# Reading substitutions in an antibody Fv against an OB domain-containing protein

The starting design is an antibody Fv set against an OB domain-containing protein.

Target: MPDDLDSDMKQFKRAPAVEKKIKDINPEEDIRVRIIGSVIDKGAGSLLVDDGSGSGEIIVEDPDEFEVGDPVIVLARVLPLEDDYELRAEIIKKAKSFDINLYRLATERKDKET

Starting design: VH: EVQLQQSGAELVKPGSSVKISCKTSGDSFNNLIFNWVKQSHGKSLEWIGNINLRMDTVRYNQKFKGKATLTVDKSSSTAYIQLNSLTSEDSAVYYCARQRFPNYGGGRTSPLYWGQGTTLTVSS VL: DIVMTQSPASLSASVGDTVTITCRASEFIDDKLTWYQQKQGGSPQLLVYAASKLEDAVPSRFSGSGSGTQFSLKINRLQPEDFGTYYCQHNSILSSAFGGGTKLEIK

Folding the sequences together gives this model.
Amino acid sequence: MPDDLDSDMKQFKRAPAVEKKIKDINPEEDIRVRIIGSVIDKGAGSLLVDDGSGSGEIIVEDPDEFEVGDPVIVLARVLPLEDDYELRAEIIKKAKSFDINLYRLATERKDKET
Amino acid sequence: EVQLQQSGAELVKPGSSVKISCKTSGDSFNNLIFNWVKQSHGKSLEWIGNINLRMDTVRYNQKFKGKATLTVDKSSSTAYIQLNSLTSEDSAVYYCARQRFPNYGGGRTSPLYWGQGTTLTVSS
Amino acid sequence: DIVMTQSPASLSASVGDTVTITCRASEFIDDKLTWYQQKQGGSPQLLVYAASKLEDAVPSRFSGSGSGTQFSLKINRLQPEDFGTYYCQHNSILSSAFGGGTKLEIK
């Protein structure tokens, strides 16, 4: 049990982040979210990330660490704005491309529920 | 009424350059992505590239690198494509097509909305 | 680069027929596929986006389906105004690619 808390699991278990599809983020309820997707564009201080459900601009400290096409896991803070909201990355990590594709396939079952 | 207004037809000589404009309303200009598409007579649509005004990025289809240059003028809400070193193979209809920046919830699959097209004829 | 393979290249059908046009992506593209109709002398007009979502004012006899790499556009009860050329498109903002088109002609 203590060893599970060292590096990889400690951040995810202790952070009050909720895994969300970008389309489902609600700035009135969500404070911190976990997003799994791919980088599809880079700005001067941000990345555009697509998780299959939608795309969102995420403010990051060092966007130059990432390239377009990189699979990523993002822990972001949801910051309400007057008309919209802003996602600011607290943690962003590259992920294996296989995991992203498998994750997307597993979540594409939403059409069968409607 | 067309939401995108492209400049008129061009008849030009080989070796010259041309600049085609695409004007839209300015209310949300900085949240738009402008795509440019070539359609040669009787052929399919070819994506040339896009310019993302939110991220300040430009992307090109590799086939058109060096041929096309995409720019914008924010003060006039106008996007441009410049085509250089023209040959008869550049004769085509050129479309601008806009989409909204794909922000949260609604942006995943933002559709393209097209201008009326600009016919370019490169004639010797 | 992603290649879109669209078939058939041309199709003749009668008013009242049901026709299906297919599009295959060379890579997984989720549901990032759009269908357009282009009538002669006009610009492409949006029919279906996100593989299966119908654009406003498009008749319900049009339907899109598929995900991943295999996609279809179906036109039920073909009407005279439906002939023209149909294109599929993959658009990820990173890049875009069009299918070769399907010319739909009325017998």

Numbering is sequential along each chain. All structures and binding effects here are computed estimates that experiments would have to confirm.

In heavy-chain CDR-H2, N52, T57 and R59 converge on target D41, R54 forms a salt bridge with target E57, and M55 lies across target D41–G43, S46–L48 and E57. In CDR-H3, heavy-chain F101, P102 and Y104 cover target L48, S55–E57, D84, Y85 and L87. Light-chain F28, K32 and L94 add further contacts.

Each variant is built on the reference, the best design so far, and compared with it.

## Heavy-chain R108K/light-chain L94Y

With the starting design as the baseline, R108K/L94Y sharply lowers predicted affinity. Heavy-chain R108 only grazes target S53, while light-chain L94, in CDR-L3, rests against target I40 and V68. Tyrosine may be too bulky for that hydrophobic patch, but the variant cannot be placed reliably.

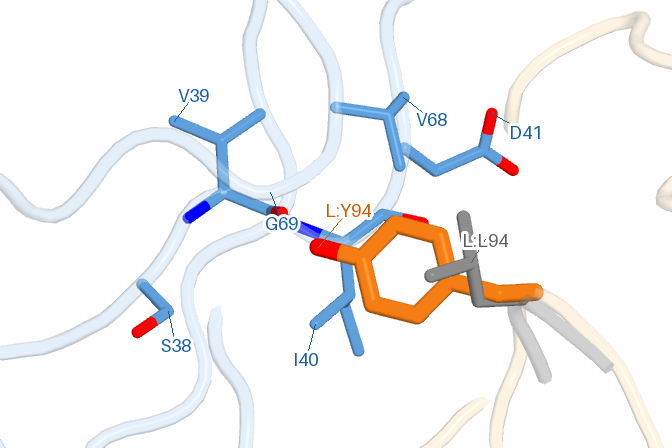
Light-chain L94Y overlaid on the earlier pose near target I40 and V68, with the old side chain gray, the new one orange and target residues blue. Here and below, any dashes link polar atoms that lie close in one sampled model; only those that persist from model to model count as bonds in the text.

## Heavy-chain R59Y/light-chain D31K

Next comes R59Y/D31K, a much looser predicted binder than the reference. Tyrosine cannot supply the charge that heavy-chain R59 offers target D41, a plausible cause since light-chain D31 has no steady contact to lose. The variant's pose is uncertain.

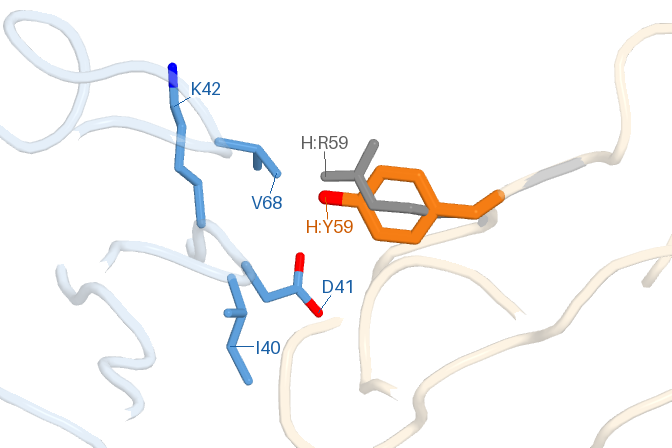
Heavy-chain R59Y overlaid on the earlier pose near target D41.

## Heavy-chain N52S/R54K

It seems that N52S/R54K is strongly unfavorable to predicted binding, and no dependable pose emerges. Both substitutions look conservative, but the shorter serine may miss target D41, and lysine lacks the broad guanidinium group that arginine presents to target E57.

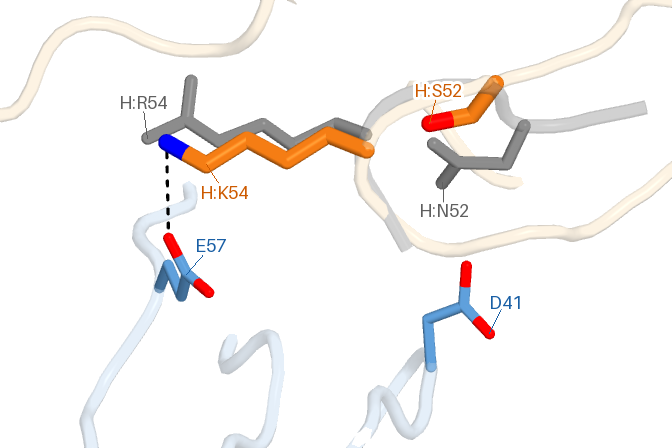
Heavy-chain N52S/R54K with target D41 and E57.

## Heavy-chain M55N/light-chain K32R

The M55N/K32R pair compromises predicted affinity. Small, polar asparagine probably cannot reproduce heavy-chain M55's broad contact around target L47 and L48. However, light-chain K32's salt bridge to target D50 is also at stake, and the pose is too uncertain to separate the effects.

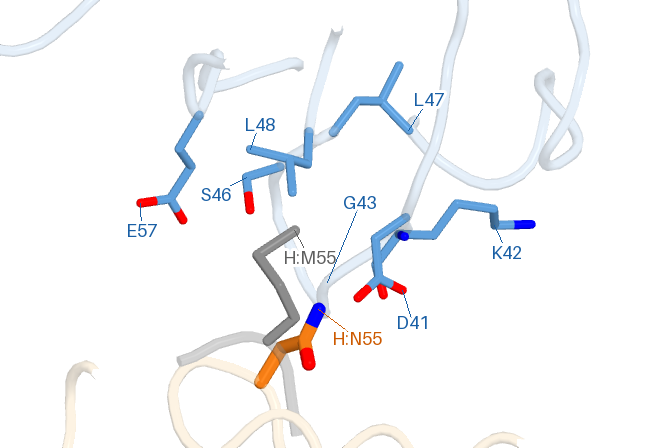
Heavy-chain M55N overlaid on the earlier pose near target S46, L47 and L48.

## Heavy-chain N52Y/T57P

Against the reference, N52Y/T57P greatly lowers predicted affinity and leaves the pose unresolved. Both original residues hydrogen-bond to target D41. Tyrosine may crowd that spot, while proline donates no hydrogen bond and could distort CDR-H2.

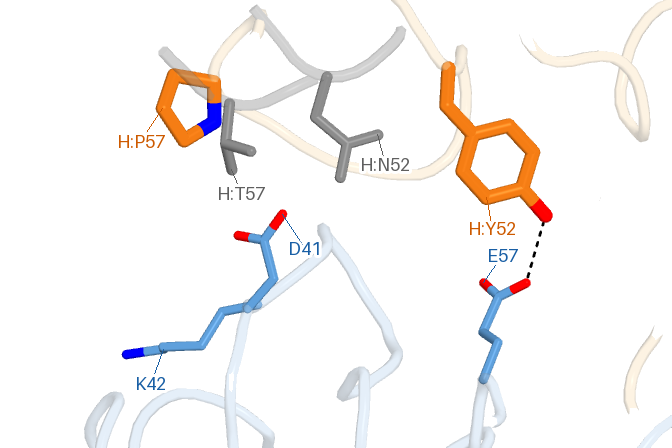
Heavy-chain N52Y/T57P with target D41, K42 and E57.

## Heavy-chain N52R/N103D

With N52R/N103D, the Fv is predicted to bind far more loosely, in no well-defined pose. Arginine complements target D41 in charge but may not fit asparagine's space. Heavy-chain N103 skims target S55–E57, so aspartate there could be repelled by the glutamate.

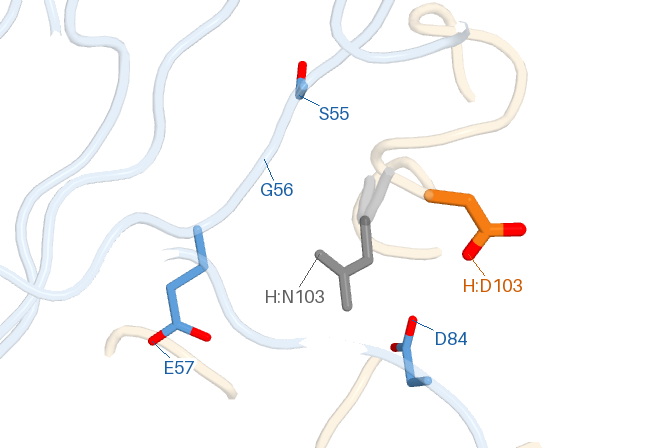
Heavy-chain N103D overlaid on the earlier pose near target E57 and D84.

## Heavy-chain P102S/light-chain D30V

Placed in the reference, P102S/D30V appears strongly favorable to predicted binding, and this variant becomes the new reference. Heavy-chain P102 leans on target L48 and S55, whereas serine hydrogen-bonds to target D84. Light-chain V30 makes no steady contact but removes a negative charge near target E108.

The pose also shifts. Heavy-chain R54 now bridges target D84 as well as E57, and heavy-chain M55 gains a backbone hydrogen bond with target A44. Heavy-chain N52 lets go of target D41, and M55 leaves target D41 and K42. The gain may reflect this whole rearrangement.

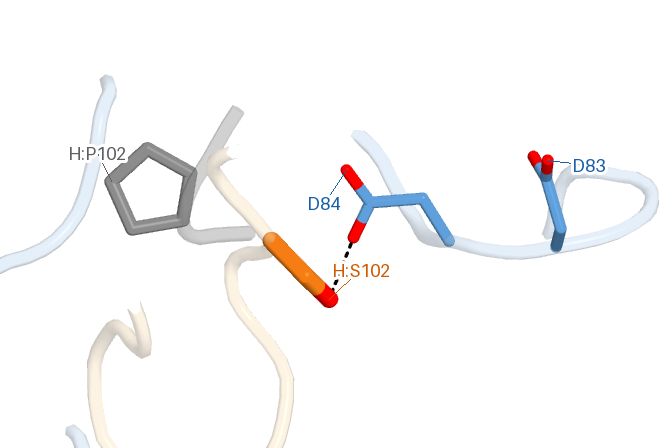
Heavy-chain P102S near target D83 and D84, with the old binder overlaid on the new pose.

## Heavy-chain Y104G/light-chain D31N

The Y104G/D31N pair leaves predicted affinity about unchanged and is not kept. In the shifted pose, heavy-chain Y104 touches target P27, D84 and Y85. Glycine offers only a backbone hydrogen bond to D84, and heavy-chain S102 loses its bond there. With light-chain position 31 out of contact, the aromatic ring seems dispensable.

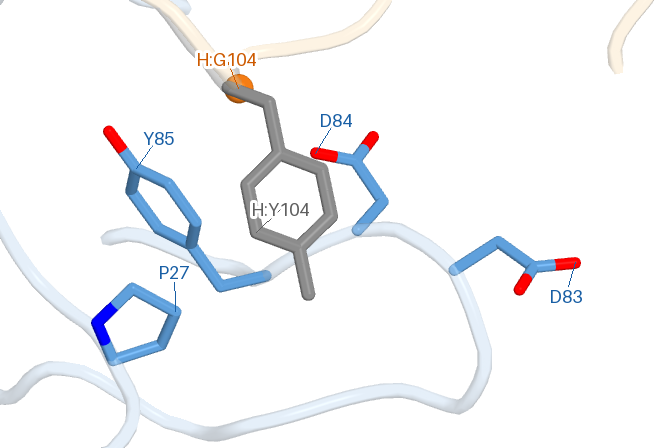
Heavy-chain Y104G with target P27, D84 and Y85.

## Heavy-chain R100P/N103Y

Relative to the reference, R100P/N103Y lowers predicted affinity steeply, with no trustworthy pose. Heavy-chain N103 now hydrogen-bonds to the backbone of target E57 and Y85, an arrangement tyrosine is unlikely to match. Heavy-chain R100 has no steady contact, but proline could reshape CDR-H3.

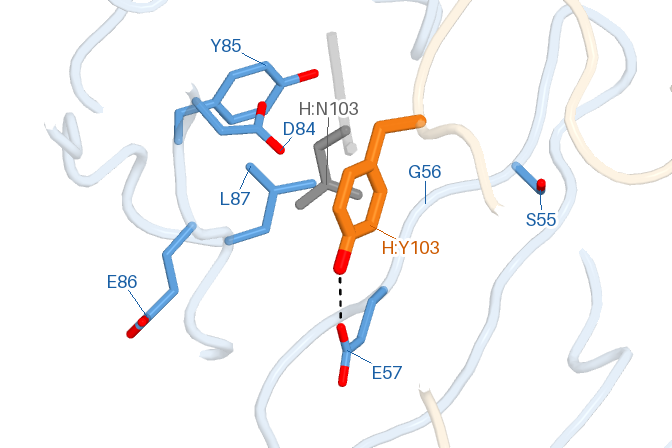
Heavy-chain N103Y with target E57, D84 and Y85.

## Heavy-chain R54I/R100G

The R54I/R100G variant is a far looser predicted binder. Isoleucine merely brushes target E57, forfeiting the salt bridges to E57 and D84, which is the likeliest cause. Heavy-chain G100 makes no contact but may loosen its loop: heavy-chain G107 loses its backbone bond to target S55.

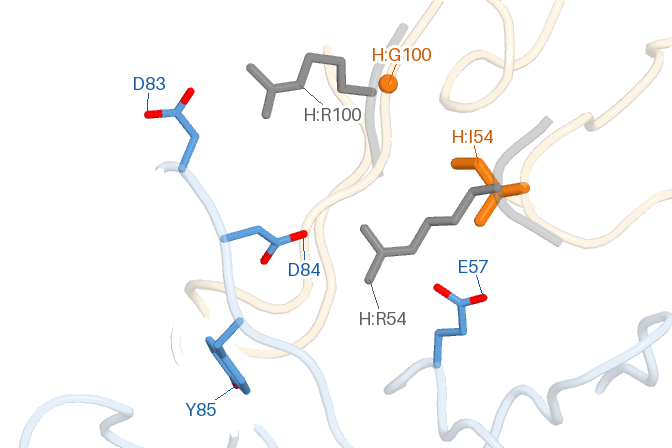
Heavy-chain R54I/R100G with target E57 and D84.

## Heavy-chain M55L/Y104R

It seems that M55L/Y104R is unfavorable to predicted binding. Branched leucine keeps the backbone bond to target A44 and touches target D41 and E57, but loses methionine's contact with target G43, L47 and L48. Heavy-chain R104 gains a salt bridge to target E28 and hydrogen bonds to the backbone of target L81 and D84. The leucine's losses may outweigh those gains.

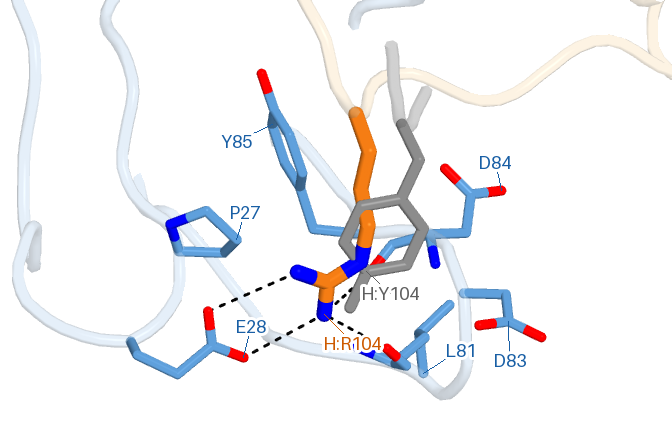
Heavy-chain Y104R with target E28, L81 and D84.

## Heavy-chain R54K/light-chain L94G

The R54K/L94G pair severely compromises predicted affinity. Heavy-chain K54 keeps the salt bridge to target E57 but not D84, suggesting that charge alone cannot replace arginine. Light-chain G94 also gives up leucine's contact with target I40 and D41, so either loss could be responsible.

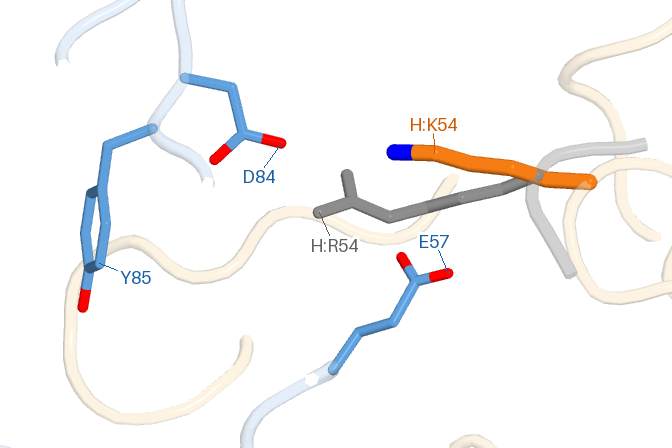
Heavy-chain R54K with target E57 and D84.

## Heavy-chain R54H/N103S

Compared with the reference, R54H/N103S lowers predicted affinity by a wide margin and yields no reliable pose. Histidine, shorter and mostly neutral, is a poor partner for target E57 and D84. Serine probably falls short of the target backbone that asparagine reaches.

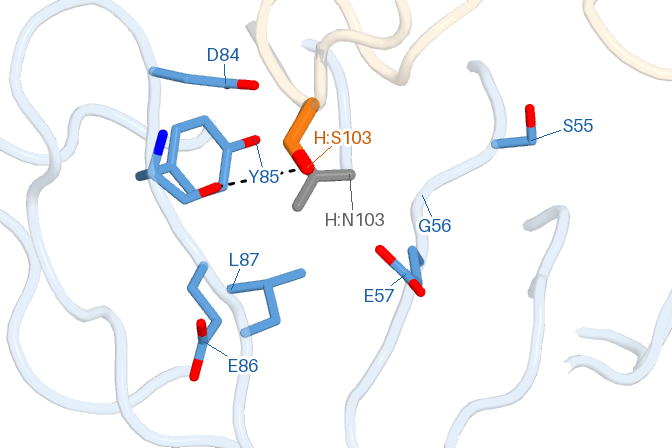
Heavy-chain N103S with target E57, D84 and Y85.

## Heavy-chain R100Y/G106K

With R100Y/G106K, predicted binding is about as tight as the reference's, and the variant is set aside. Heavy-chain position 100 stays out of contact. Heavy-chain K106 retains glycine's backbone bond with target S55, lies against helical target residues I22 and K23, and hydrogen-bonds to target Y85 and the backbone of I22 and I25. The contacts do not explain why this brings no gain.

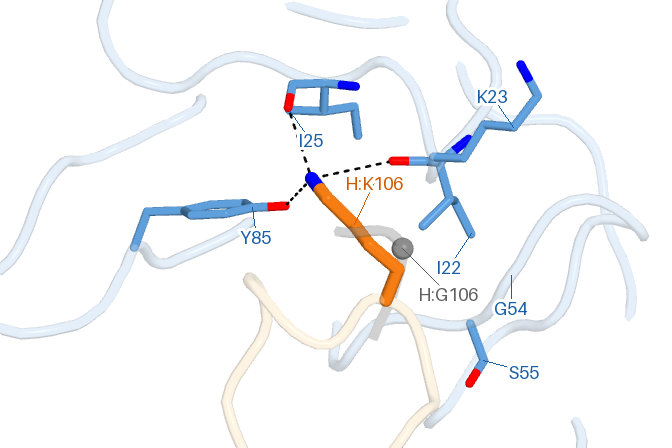
Heavy-chain G106K with target I22, K23, S55 and Y85.

## Heavy-chain M55K/F101N

In the reference, M55K/F101N appears highly unfavorable to predicted binding. The pose shifts, and heavy-chain K55 touches only target E57, losing G43, A44, L47 and L48. A charged tip probably suits that leucine-bearing strand poorly. Heavy-chain position 101 makes only glancing contact before and after, though its ring might support the loop.

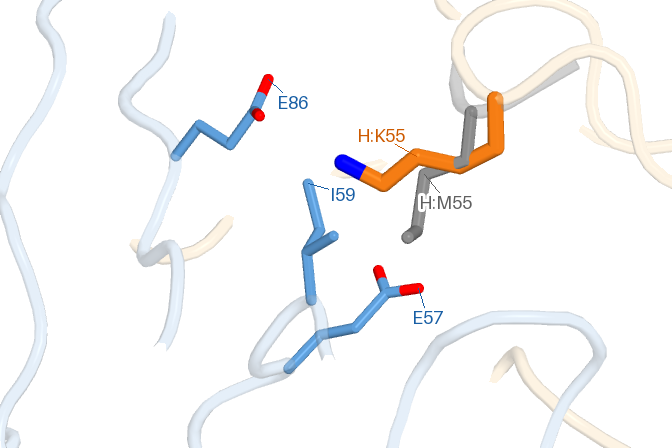
Heavy-chain M55K near target E57, with the old binder overlaid on the new pose.

## Heavy-chain Y104R/light-chain E55G

The Y104R/E55G pair boosts predicted affinity and is carried forward. Replacing tyrosine, heavy-chain R104 again reaches target E28 and the backbone of target L81 and D84, this time with heavy-chain M55 intact. Heavy-chain S102 adds a hydrogen bond to target D83's backbone, while heavy-chain G107 releases target S55. Arginine on this acidic surface is the likely source of the gain, although light-chain E55G, which makes no contact, could help indirectly.

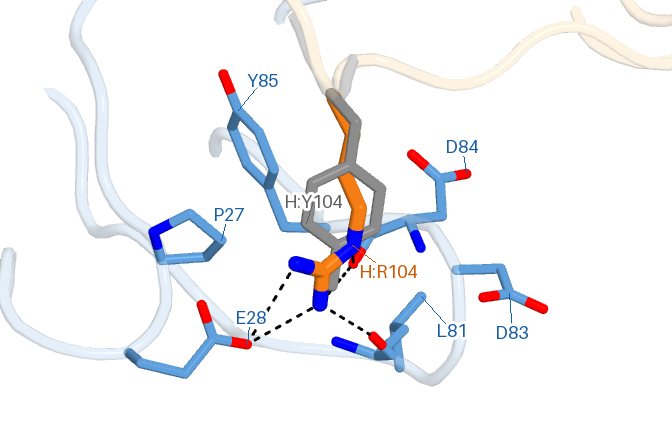
Heavy-chain Y104R with target E28, L81, D83 and D84.

## Heavy-chain N31S/light-chain V30D

Against this updated reference, N31S/V30D raises predicted affinity and is kept. Neither position, in CDR-H1 and CDR-L1 respectively, touches the target steadily before or after, so contacts do not explain the result. Restoring light-chain D30 does suggest that the earlier large gain owed more to heavy-chain P102S.

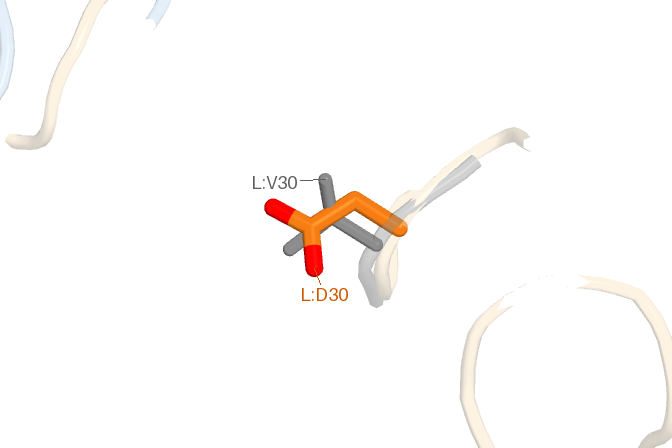
Light-chain V30D, with no target residue close enough to draw.

## The final design

That last variant is the best overall, carrying heavy-chain N31S/P102S/Y104R and light-chain E55G. Its interface is confidently modelled, and it is predicted to bind far better than the start.

Final design: VH: EVQLQQSGAELVKPGSSVKISCKTSGDSFNSLIFNWVKQSHGKSLEWIGNINLRMDTVRYNQKFKGKATLTVDKSSSTAYIQLNSLTSEDSAVYYCARQRFSNRGGGRTSPLYWGQGTTLTVSS VL: DIVMTQSPASLSASVGDTVTITCRASEFIDDKLTWYQQKQGGSPQLLVYAASKLGDAVPSRFSGSGSGTQFSLKINRLQPEDFGTYYCQHNSILSSAFGGGTKLEIK

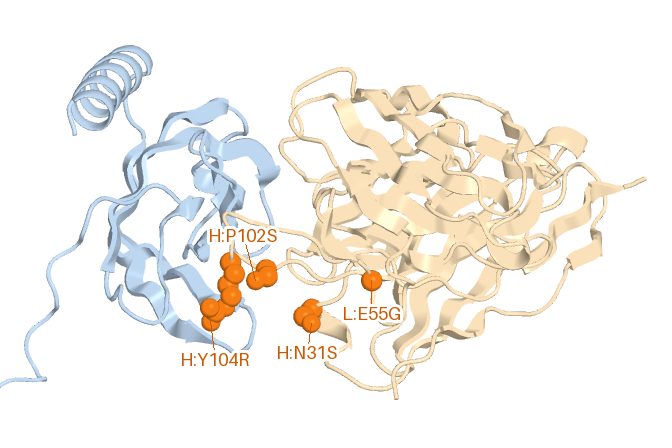
The final complex, with the target pale blue, the binder pale orange and side chains that differ from the start as orange spheres.

## What this target wants

The predictions favor positive charges and hydrogen-bond donors placed precisely against acidic target residues. Heavy-chain arginines suit position 54 for target E57 and D84, position 59 for target D41, and position 104 for target E28. In CDR-H3, small polar side chains are favored: heavy-chain S102 for target D83 and D84, and N103 for the backbone of target E57 and Y85. Hydrophobic contact comes from flexible heavy-chain M55 on target L47 and L48 and from light-chain L94 on target I40 and L48.

The predictions argue against replacing heavy-chain R54, M55, R59 or N103, or light-chain L94, even where a similar residue is available. Extra contacts, such as those of heavy-chain K106, need not improve predicted binding. Because every substitution comes with a partner, these single-position preferences remain inferences.